Researcher: The target is a DUF6933 domain-containing protein: MIRTKIYTTKKLEKLIKKLITTNKETDSGILGKWNATVFYIDRKKCWLITNGLTKYTVVLTDIKASELGKIEQIFKDALFAQLIYDGIITDVDNLNSIIGGIGFLPTDNDRSTTGFQNQRIEQMEWWKHEFGNLENMPIQDLVNRMNTIPIHIGKGRKTSDFTNSLIEMKKLLTE

The starting design is an 80-residue minibinder: MKKRYFEVLADDTPFAVEVIENDDGDFMVFVYPDDSKDRIPDFEFIDFPDDESLEEVLKLLIEALKDYYGFKKVELRERR

Predicted starting complex, target first:
Amino acid sequence: MIRTKIYTTKKLEKLIKKLITTNKETDSGILGKWNATVFYIDRKKCWLITNGLTKYTVVLTDIKASELGKIEQIFKDALFAQLIYDGIITDVDNLNSIIGGIGFLPTDNDRSTTGFQNQRIEQMEWWKHEFGNLENMPIQDLVNRMNTIPIHIGKGRKTSDFTNSLIEMKKLLTE
Amino acid sequence: MKKRYFEVLADDTPFAVEVIENDDGDFMVFVYPDDSKDRIPDFEFIDFPDDESLEEVLKLLIEALKDYYGFKKVELRERR
């Protein structure tokens, strides 16, 4: 049963057509939906996956076509590792049941989240220039830096309402 | 999607600002140190009330620089 929905950009959808479902049935769980897109570093396919509620971001590097049969587990492993690196969780047992099965869907046309992702991709591309190549990029540290940029997420009018994606994800998982 | 660039001087501290309007008319703002080599924003605005104009978005940016960083005088100019 699908408990976690990942909406894809048209660009990513074209690369993983066989994985795409149109079945939107079911409870999204406490984490809500994610949005995924693809970008390239050193001609290698990388996925950027962002939580719609918290803007917490996970990066998958060097995804090959032969790995698509395991992409669900690749995402879970990367997410769990990042959550541990960021100090949000210390074990994965409960989180795996929260995530459940993963469904990849056509775009939900969330231009706010995909626009946000475009800026994160530009940051990754800039860091590639700084570190030289993908192999030298400290992916978990860079993703931590992205997830700790102060952001204003609420629709309130006060500028003192800053948070970050790490804080919001921790709240969601511990409250 | 449309990007606009602003040069911002807050007291003696310069910032480079990108304002992005998506095809739905929603805005996001990314505030960078002016000469940042690693392009990490100091902060971002990623949600605004519906129907905010560019002018309202820039007003909120100025207020954030004053409230969040404590600047007293903020001047901005769109980069040509």

Where do they meet?

Modeller: Every structure and outcome here is a model's prediction, with no experiment behind it. The binder's Glu44, in strand 4, and Ile46, just beyond it, form backbone hydrogen bonds with a target loop at Pro150 and His152. Glu44 also makes a salt bridge with target Arg120. Binder Phe43, Phe45 and Tyr68 gather around target Phe162, strands 1 to 3 meet the helical surface around target Gln119, and a binder loop reaches target Trp126 and Trp127.

Researcher: What does the binder trial p.Asp38Glu/p.Arg39Phe do?

Modeller: The design is less likely to bind, by the model. In that loop, Asp38 only grazes target Trp126, Trp127 and Arg145, while Arg39 rests on Trp126. The variant lengthens the acid and trades a positive charge for a ring, but has no reliable pose to show which matters. The starting design remains the current lead.

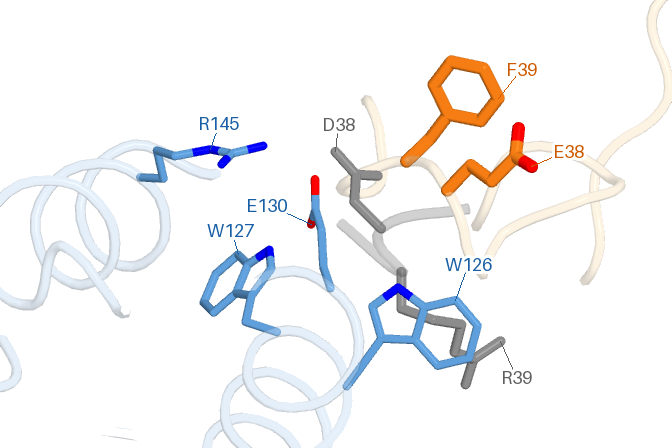
Binder p.Asp38Glu/p.Arg39Phe overlaid on the earlier pose, with old side chains gray, new ones orange, and target Trp126, Trp127, Glu130 and Arg145 blue. The close-ups each come from a single predicted structure, whose polar contacts are dashed; the text counts only contacts that most of the models share.

Researcher: And p.Met1Glu?

Modeller: Binding is predicted to be more likely, and this becomes the current lead. At the binder's N-terminus, methionine brushes target Asn118, and glutamate brushes Gly115 and Asn118. Such faint contacts don't explain the gain.

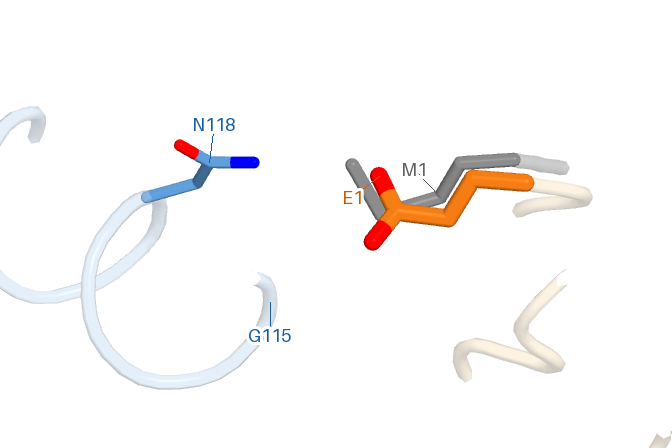
Binder p.Met1Glu with target Gly115 and Asn118.

Researcher: What about p.Lys3Gln/p.Glu44Ala/p.Asp47Lys/p.Glu52Leu?

Modeller: The model finds it far less likely to bind. In the current lead, Lys3 on strand 1 pairs with target Glu122, and Glu44 with target Arg120. Among the binder's loop residues, Asp47 lies against target Ile153 and Glu52 has no lasting contact. The variant cannot be placed confidently. Removing the charges behind those salt bridges is a plausible cause, though no mutation is isolated.

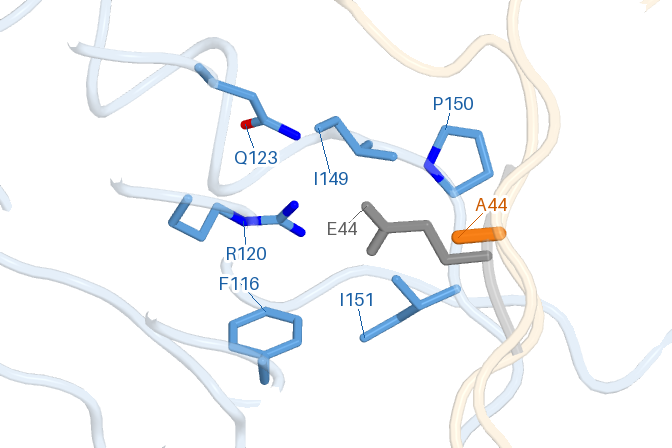
Binder p.Glu44Ala overlaid on the earlier pose, with target Phe116, Arg120, Gln123, Ile149, Pro150 and Ile151.

Researcher: How does p.Asp38Ser fare?

Modeller: Predicted binding becomes far less likely, so the current lead stays. In that lead, Asp38 forms a salt bridge with target Arg145. Serine is shorter and neutral, and no dependable pose remains, suggesting that aspartate helps anchor this loop.

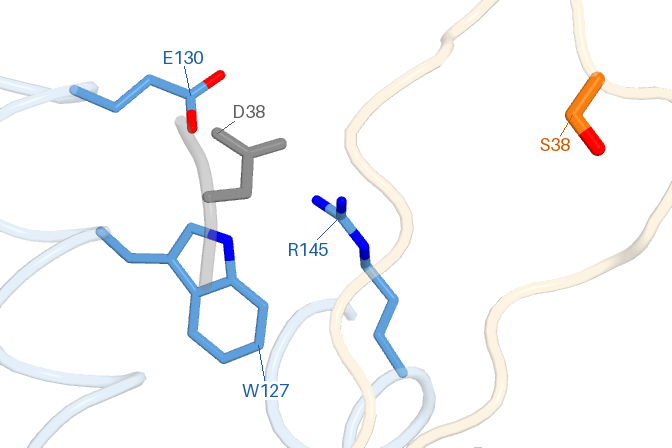
Binder p.Asp38Ser overlaid on the earlier pose, with target Trp127, Glu130 and Arg145.

Researcher: And p.Ile40Leu/p.Lys59Gln?

Modeller: This is more likely to bind, by the model, and both mutations carry forward. Loop residue 40 sits against target Trp127 and Ile149 before and after, while position 59 in the binder's helix makes no stable contact either way. Leucine branches farther from the backbone and may fit that hydrophobic patch better, but the contacts don't settle it.

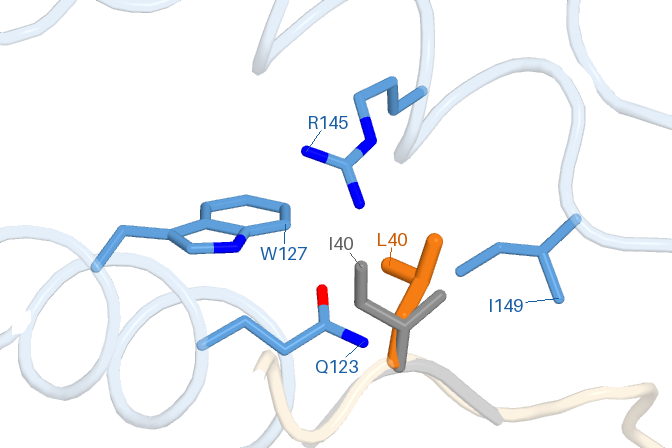
Binder p.Ile40Leu with target Gln123, Trp127, Arg145 and Ile149.

Researcher: What comes of p.Phe30Leu/p.Tyr32Arg/p.Lys37Arg/p.Phe45Leu?

Modeller: The prediction is that it is far less likely to bind. On strand 3, Phe30 leans on target Gln119 and Tyr32 hydrogen-bonds to it. Phe45 meets target His152 and Phe162, while loop residue Lys37 skims target Trp126 and Glu130. The variant has no trustworthy pose, perhaps because so much aromatic surface disappears at once.

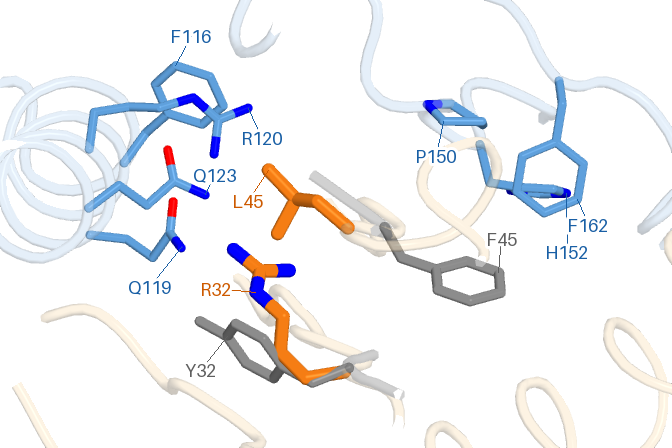
Binder p.Tyr32Arg/p.Phe45Leu overlaid on the earlier pose, with target Phe116, Gln119, Arg120, Gln123, Pro150, His152 and Phe162.

Researcher: And p.Asp38Ser/p.Phe45Ile?

Modeller: It too is far less likely to bind, by the model, and its placement is uncertain. It removes the acid that pairs with target Arg145 and the ring against target His152 and Phe162. Serine was already damaging alone, so this says little about isoleucine.

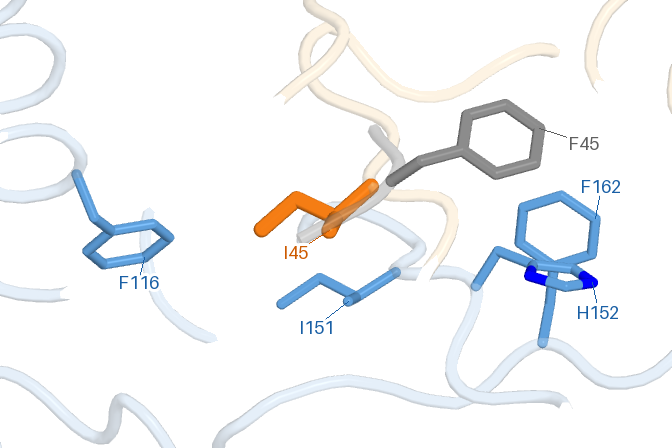
Binder p.Phe45Ile overlaid on the earlier pose, with target Phe116, Ile151, His152 and Phe162.

Researcher: What does p.Met28Leu/p.Ile46Leu do?

Modeller: It makes binding more likely in the model, giving a new current lead. On strand 3, Leu28 keeps methionine's contact with target Gly115 but loses Phe116. Leu46 retains target Phe116 and Ile151 while losing target Lys55. Both stay hydrophobic, and the reduced contacts offer no clear reason for the improvement.

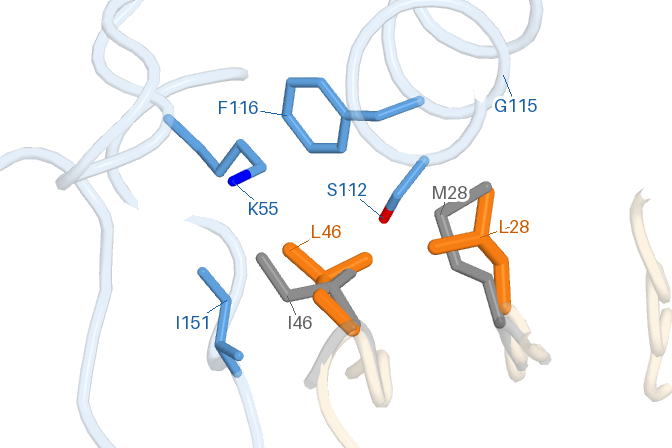
Binder p.Met28Leu/p.Ile46Leu with target Lys55, Ser112, Gly115, Phe116 and Ile151.

Researcher: How about p.Asp38Ser/p.Tyr68Phe?

Modeller: Binding is computed to be far less likely. In the current lead, Asp38 pairs with target Arg145 and makes a backbone hydrogen bond to Gln123, despite lying near the like-charged Glu130. Tyr68, in the binder's helix, rests on target Phe162. No convincing pose emerges, and the serine could account for that by itself.

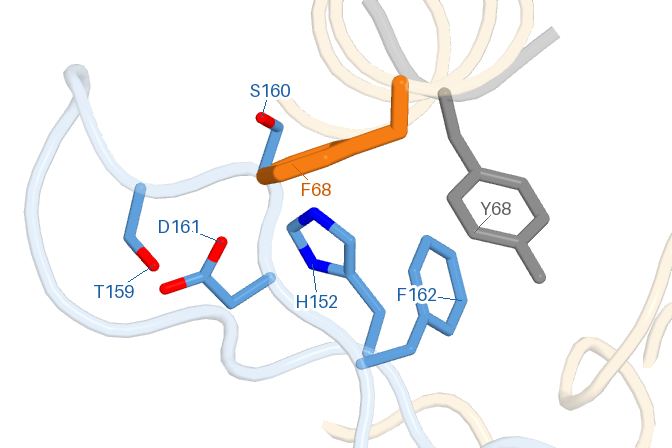
Binder p.Tyr68Phe overlaid on the earlier pose, with target His152, Thr159, Ser160, Asp161 and Phe162.

Researcher: And p.Asp47Thr?

Modeller: The model rates it far less likely to bind and cannot place it reliably. Asp47 has no persistent target contact in the current lead, so contacts don't explain this. Its negative charge may suit the lysine-bearing target surface, or branched threonine may distort the binder's loop.

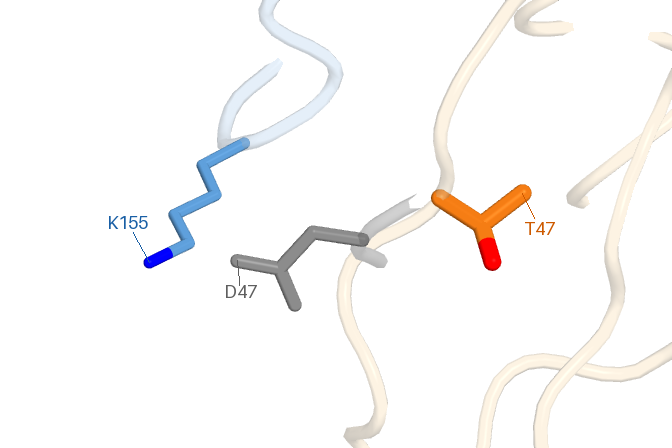
Binder p.Asp47Thr overlaid on the earlier pose, with target Lys155.

Researcher: What happens with p.Pro41Tyr/p.Glu63Gln?

Modeller: That variant is predicted to be far less likely to bind. Pro41 sits against target Ile149 just before strand 4, while helix residue Glu63 hardly reaches target Arg157. The new pose is uncertain. Proline's rigid ring may shape the loop in a way bulky tyrosine cannot, though the mutations aren't separated.

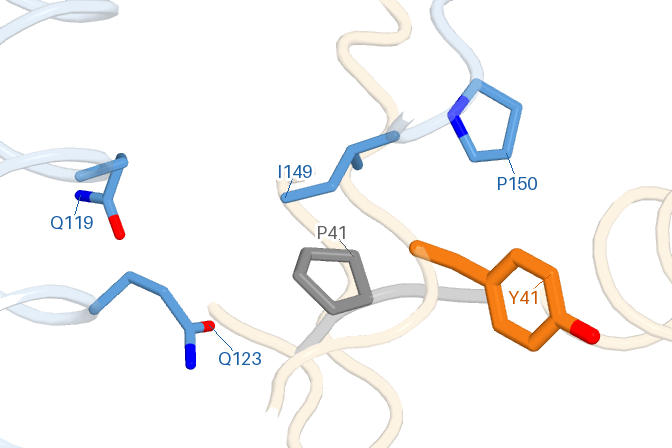
Binder p.Pro41Tyr with target Gln119, Gln123, Ile149 and Pro150.

Researcher: And p.Asp42Ala/p.Leu60Met?

Modeller: By the model it is more likely to bind, and both join the current lead. Position 42 on strand 4 only grazes target Pro150, before and after. In the helix, Leu60 brushes target Gly156 and Met60 holds no steady contact. Nearby, binder Ala64 gains packing against target Phe162, so the benefit may be indirect.

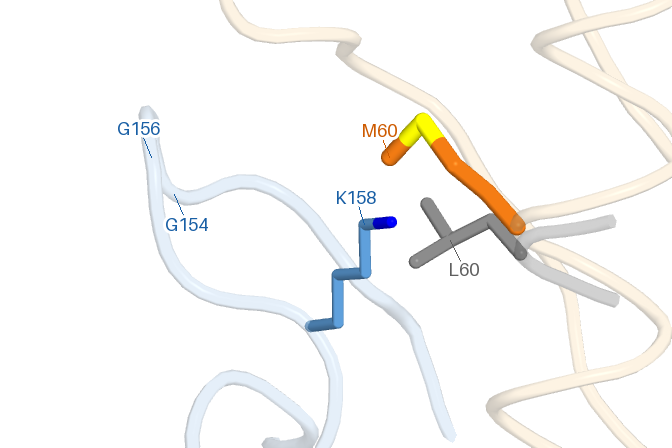
Binder p.Leu60Met with target Gly154, Gly156 and Lys158.

Researcher: What about p.Asn22Phe/p.Asp38Ser?

Modeller: Modelled binding is far less likely. On strand 2, Phe22 lies against target Arg111 as asparagine does. Ser38 loses aspartate's links to target Gln123 and Arg145, which fits the cost of serine alone. New contacts from binder Asp47 to target Gly154 and binder Pro49 to target Arg157 evidently don't compensate.

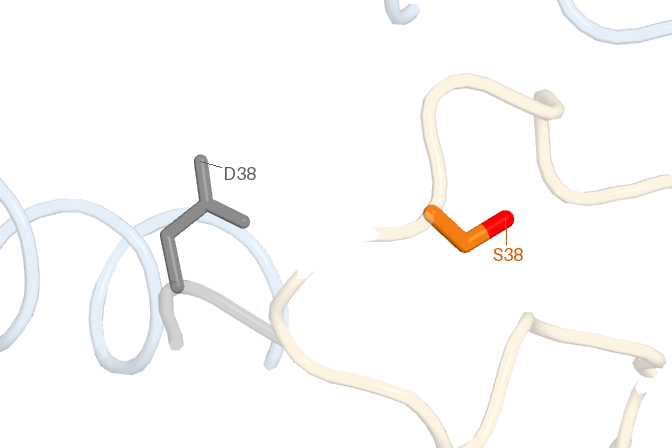
Binder p.Asp38Ser, with the old binder overlaid on the new pose and no target residue near enough to draw.

Researcher: And p.Leu28Met/p.Leu40Phe/p.Phe43Tyr/p.Pro49Leu?

Modeller: It comes out far less likely to bind in the prediction, with no secure pose. In the current lead, Leu28 touches target Gly115, Leu40 nestles among target Gln123, Trp127 and Ile149, Phe43 meets target Pro150 and Phe162, and loop residue Pro49 meets target Lys155. Larger side chains at 40 and 43 could crowd their sites, but blame can't be assigned.

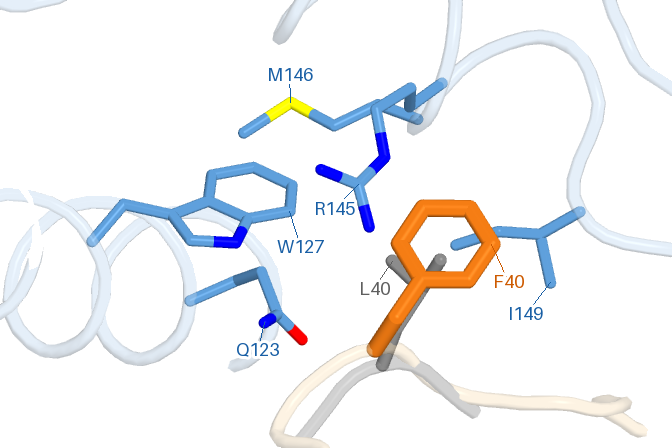
Binder p.Leu40Phe with target Gln123, Trp127, Arg145, Met146 and Ile149.

Researcher: How does p.Asn22Tyr/p.Leu28Gln/p.Val31Ala/p.Leu40Ile do?

Modeller: It is far less likely to bind, by the model. Tyr22 still meets target Arg111, Gln28 trades packing on target Gly115 for a hydrogen bond to the Ser112 backbone, and Ile40 loses target Gln123. Binder Asp47 gains hydrogen bonds to target Ser112 and Gly154, while binder Phe43 leaves target Pro150. Position 31 on strand 3 has no stable target contact, but alanine might loosen the binder's core. The added polar contacts seem not to offset the lost packing.

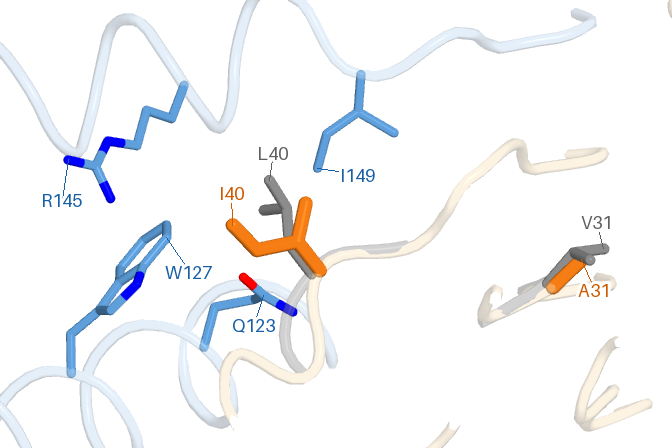
Binder p.Val31Ala/p.Leu40Ile with target Gln123, Trp127, Arg145 and Ile149.

Researcher: And p.Arg39Gly/p.Tyr68Phe?

Modeller: The model makes binding less likely, so neither is kept. Gly39 gives up arginine's packing against target Trp126 and merely skims Gln123. Phe68 keeps target Thr159 but loses Phe162. Either loss could matter, and glycine may also make the loop too flexible.

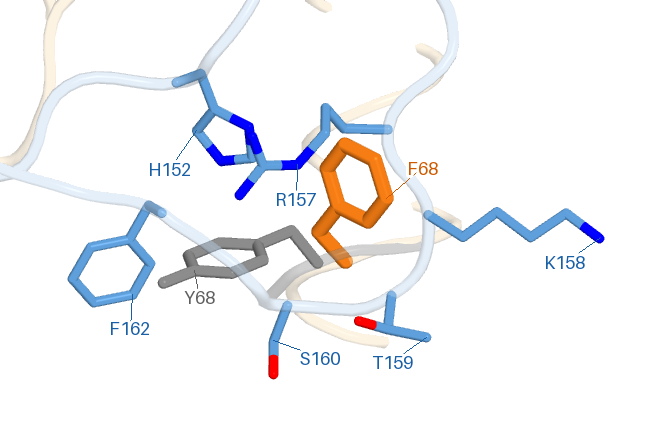
Binder p.Tyr68Phe with target His152, Arg157, Lys158, Thr159, Ser160 and Phe162.

Researcher: What about p.Glu18Lys/p.Tyr32Trp/p.Asp47Glu/p.Tyr68Phe?

Modeller: This design is predicted to be more likely to bind and becomes the current lead. On strand 2, Glu18 sits near the like-charged target Glu122, whereas Lys18 forms a salt bridge with it and hydrogen-bonds to Gln119. Trp32 replaces a hydrogen bond to target Gln119 with packing. Asp47 only brushes the target loop, but the longer Glu47 pairs with target Lys55, makes backbone hydrogen bonds to His152 and rests on Ile153. Phe68 keeps target Thr159 and Phe162, and binder Glu52 gains a salt bridge to target Arg157. Better charge matching plausibly helps, though no single mutation can take the credit.

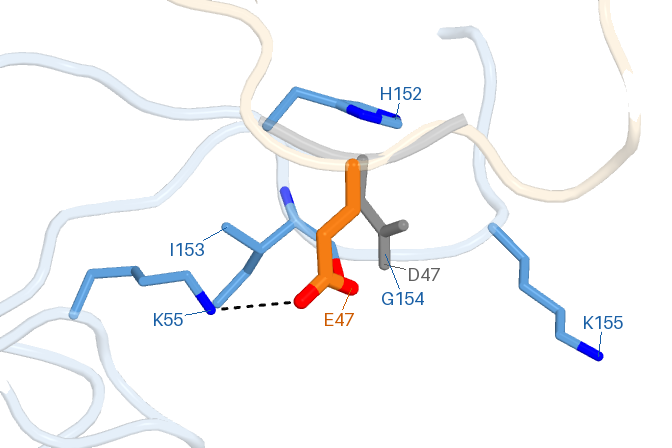
Binder p.Asp47Glu with target Lys55, His152, Ile153, Gly154 and Lys155.

Researcher: Which design is best overall?

Modeller: That one, which the model finds far more likely to bind than the start, with a confidently predicted interface. It carries p.Met1Glu/p.Glu18Lys/p.Met28Leu/p.Tyr32Trp/p.Ile40Leu/p.Asp42Ala/p.Ile46Leu/p.Asp47Glu/p.Lys59Gln/p.Leu60Met/p.Tyr68Phe.

Its sequence is: EKKRYFEVLADDTPFAVKVIENDDGDFLVFVWPDDSKDRLPAFEFLEFPDDESLEEVLQMLIEALKDFYGFKKVELRERR

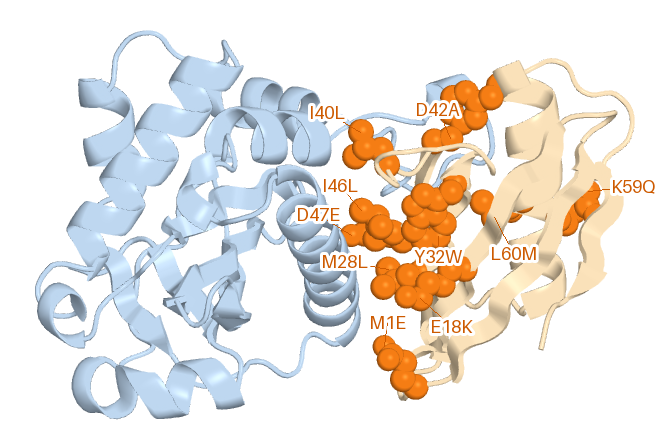
The final complex, with the target pale blue, the binder pale orange and side chains that differ from the start as orange spheres.

Researcher: So what does this target want from a binder?

Modeller: The predictions favor backbone pairing of binder residues 44, 46 and 47 with the target loop at Pro150 and His152, surrounded by hydrophobic packing. That means aromatic rings at 43, 45 and 68 around target Phe162, leucine at 46 against target Phe116 and Ile151, and Leu40 and Pro41 against target Ile149. Along the target's helical surface, they favor Leu28 by target Gly115, aromatics at 30 and 32 by target Gln119, and Arg39 on target Trp126.

They also favor complementary charges: binder acids at 24, 44 and 47 for target Arg111, Arg120 and Lys55 respectively, acids at 50 and 52 for target Arg157, and lysine at 18 for target Glu122. Aspartate at 38, near target Gln123 and Arg145, is worth keeping.

The clearest things to avoid are serine at 38 and threonine at 47, each predicted to be very costly alone. Stripping the interface aromatics, enlarging 40 or 41, and removing Arg39 or Glu44 also look unfavorable, though that evidence comes only from combined mutations.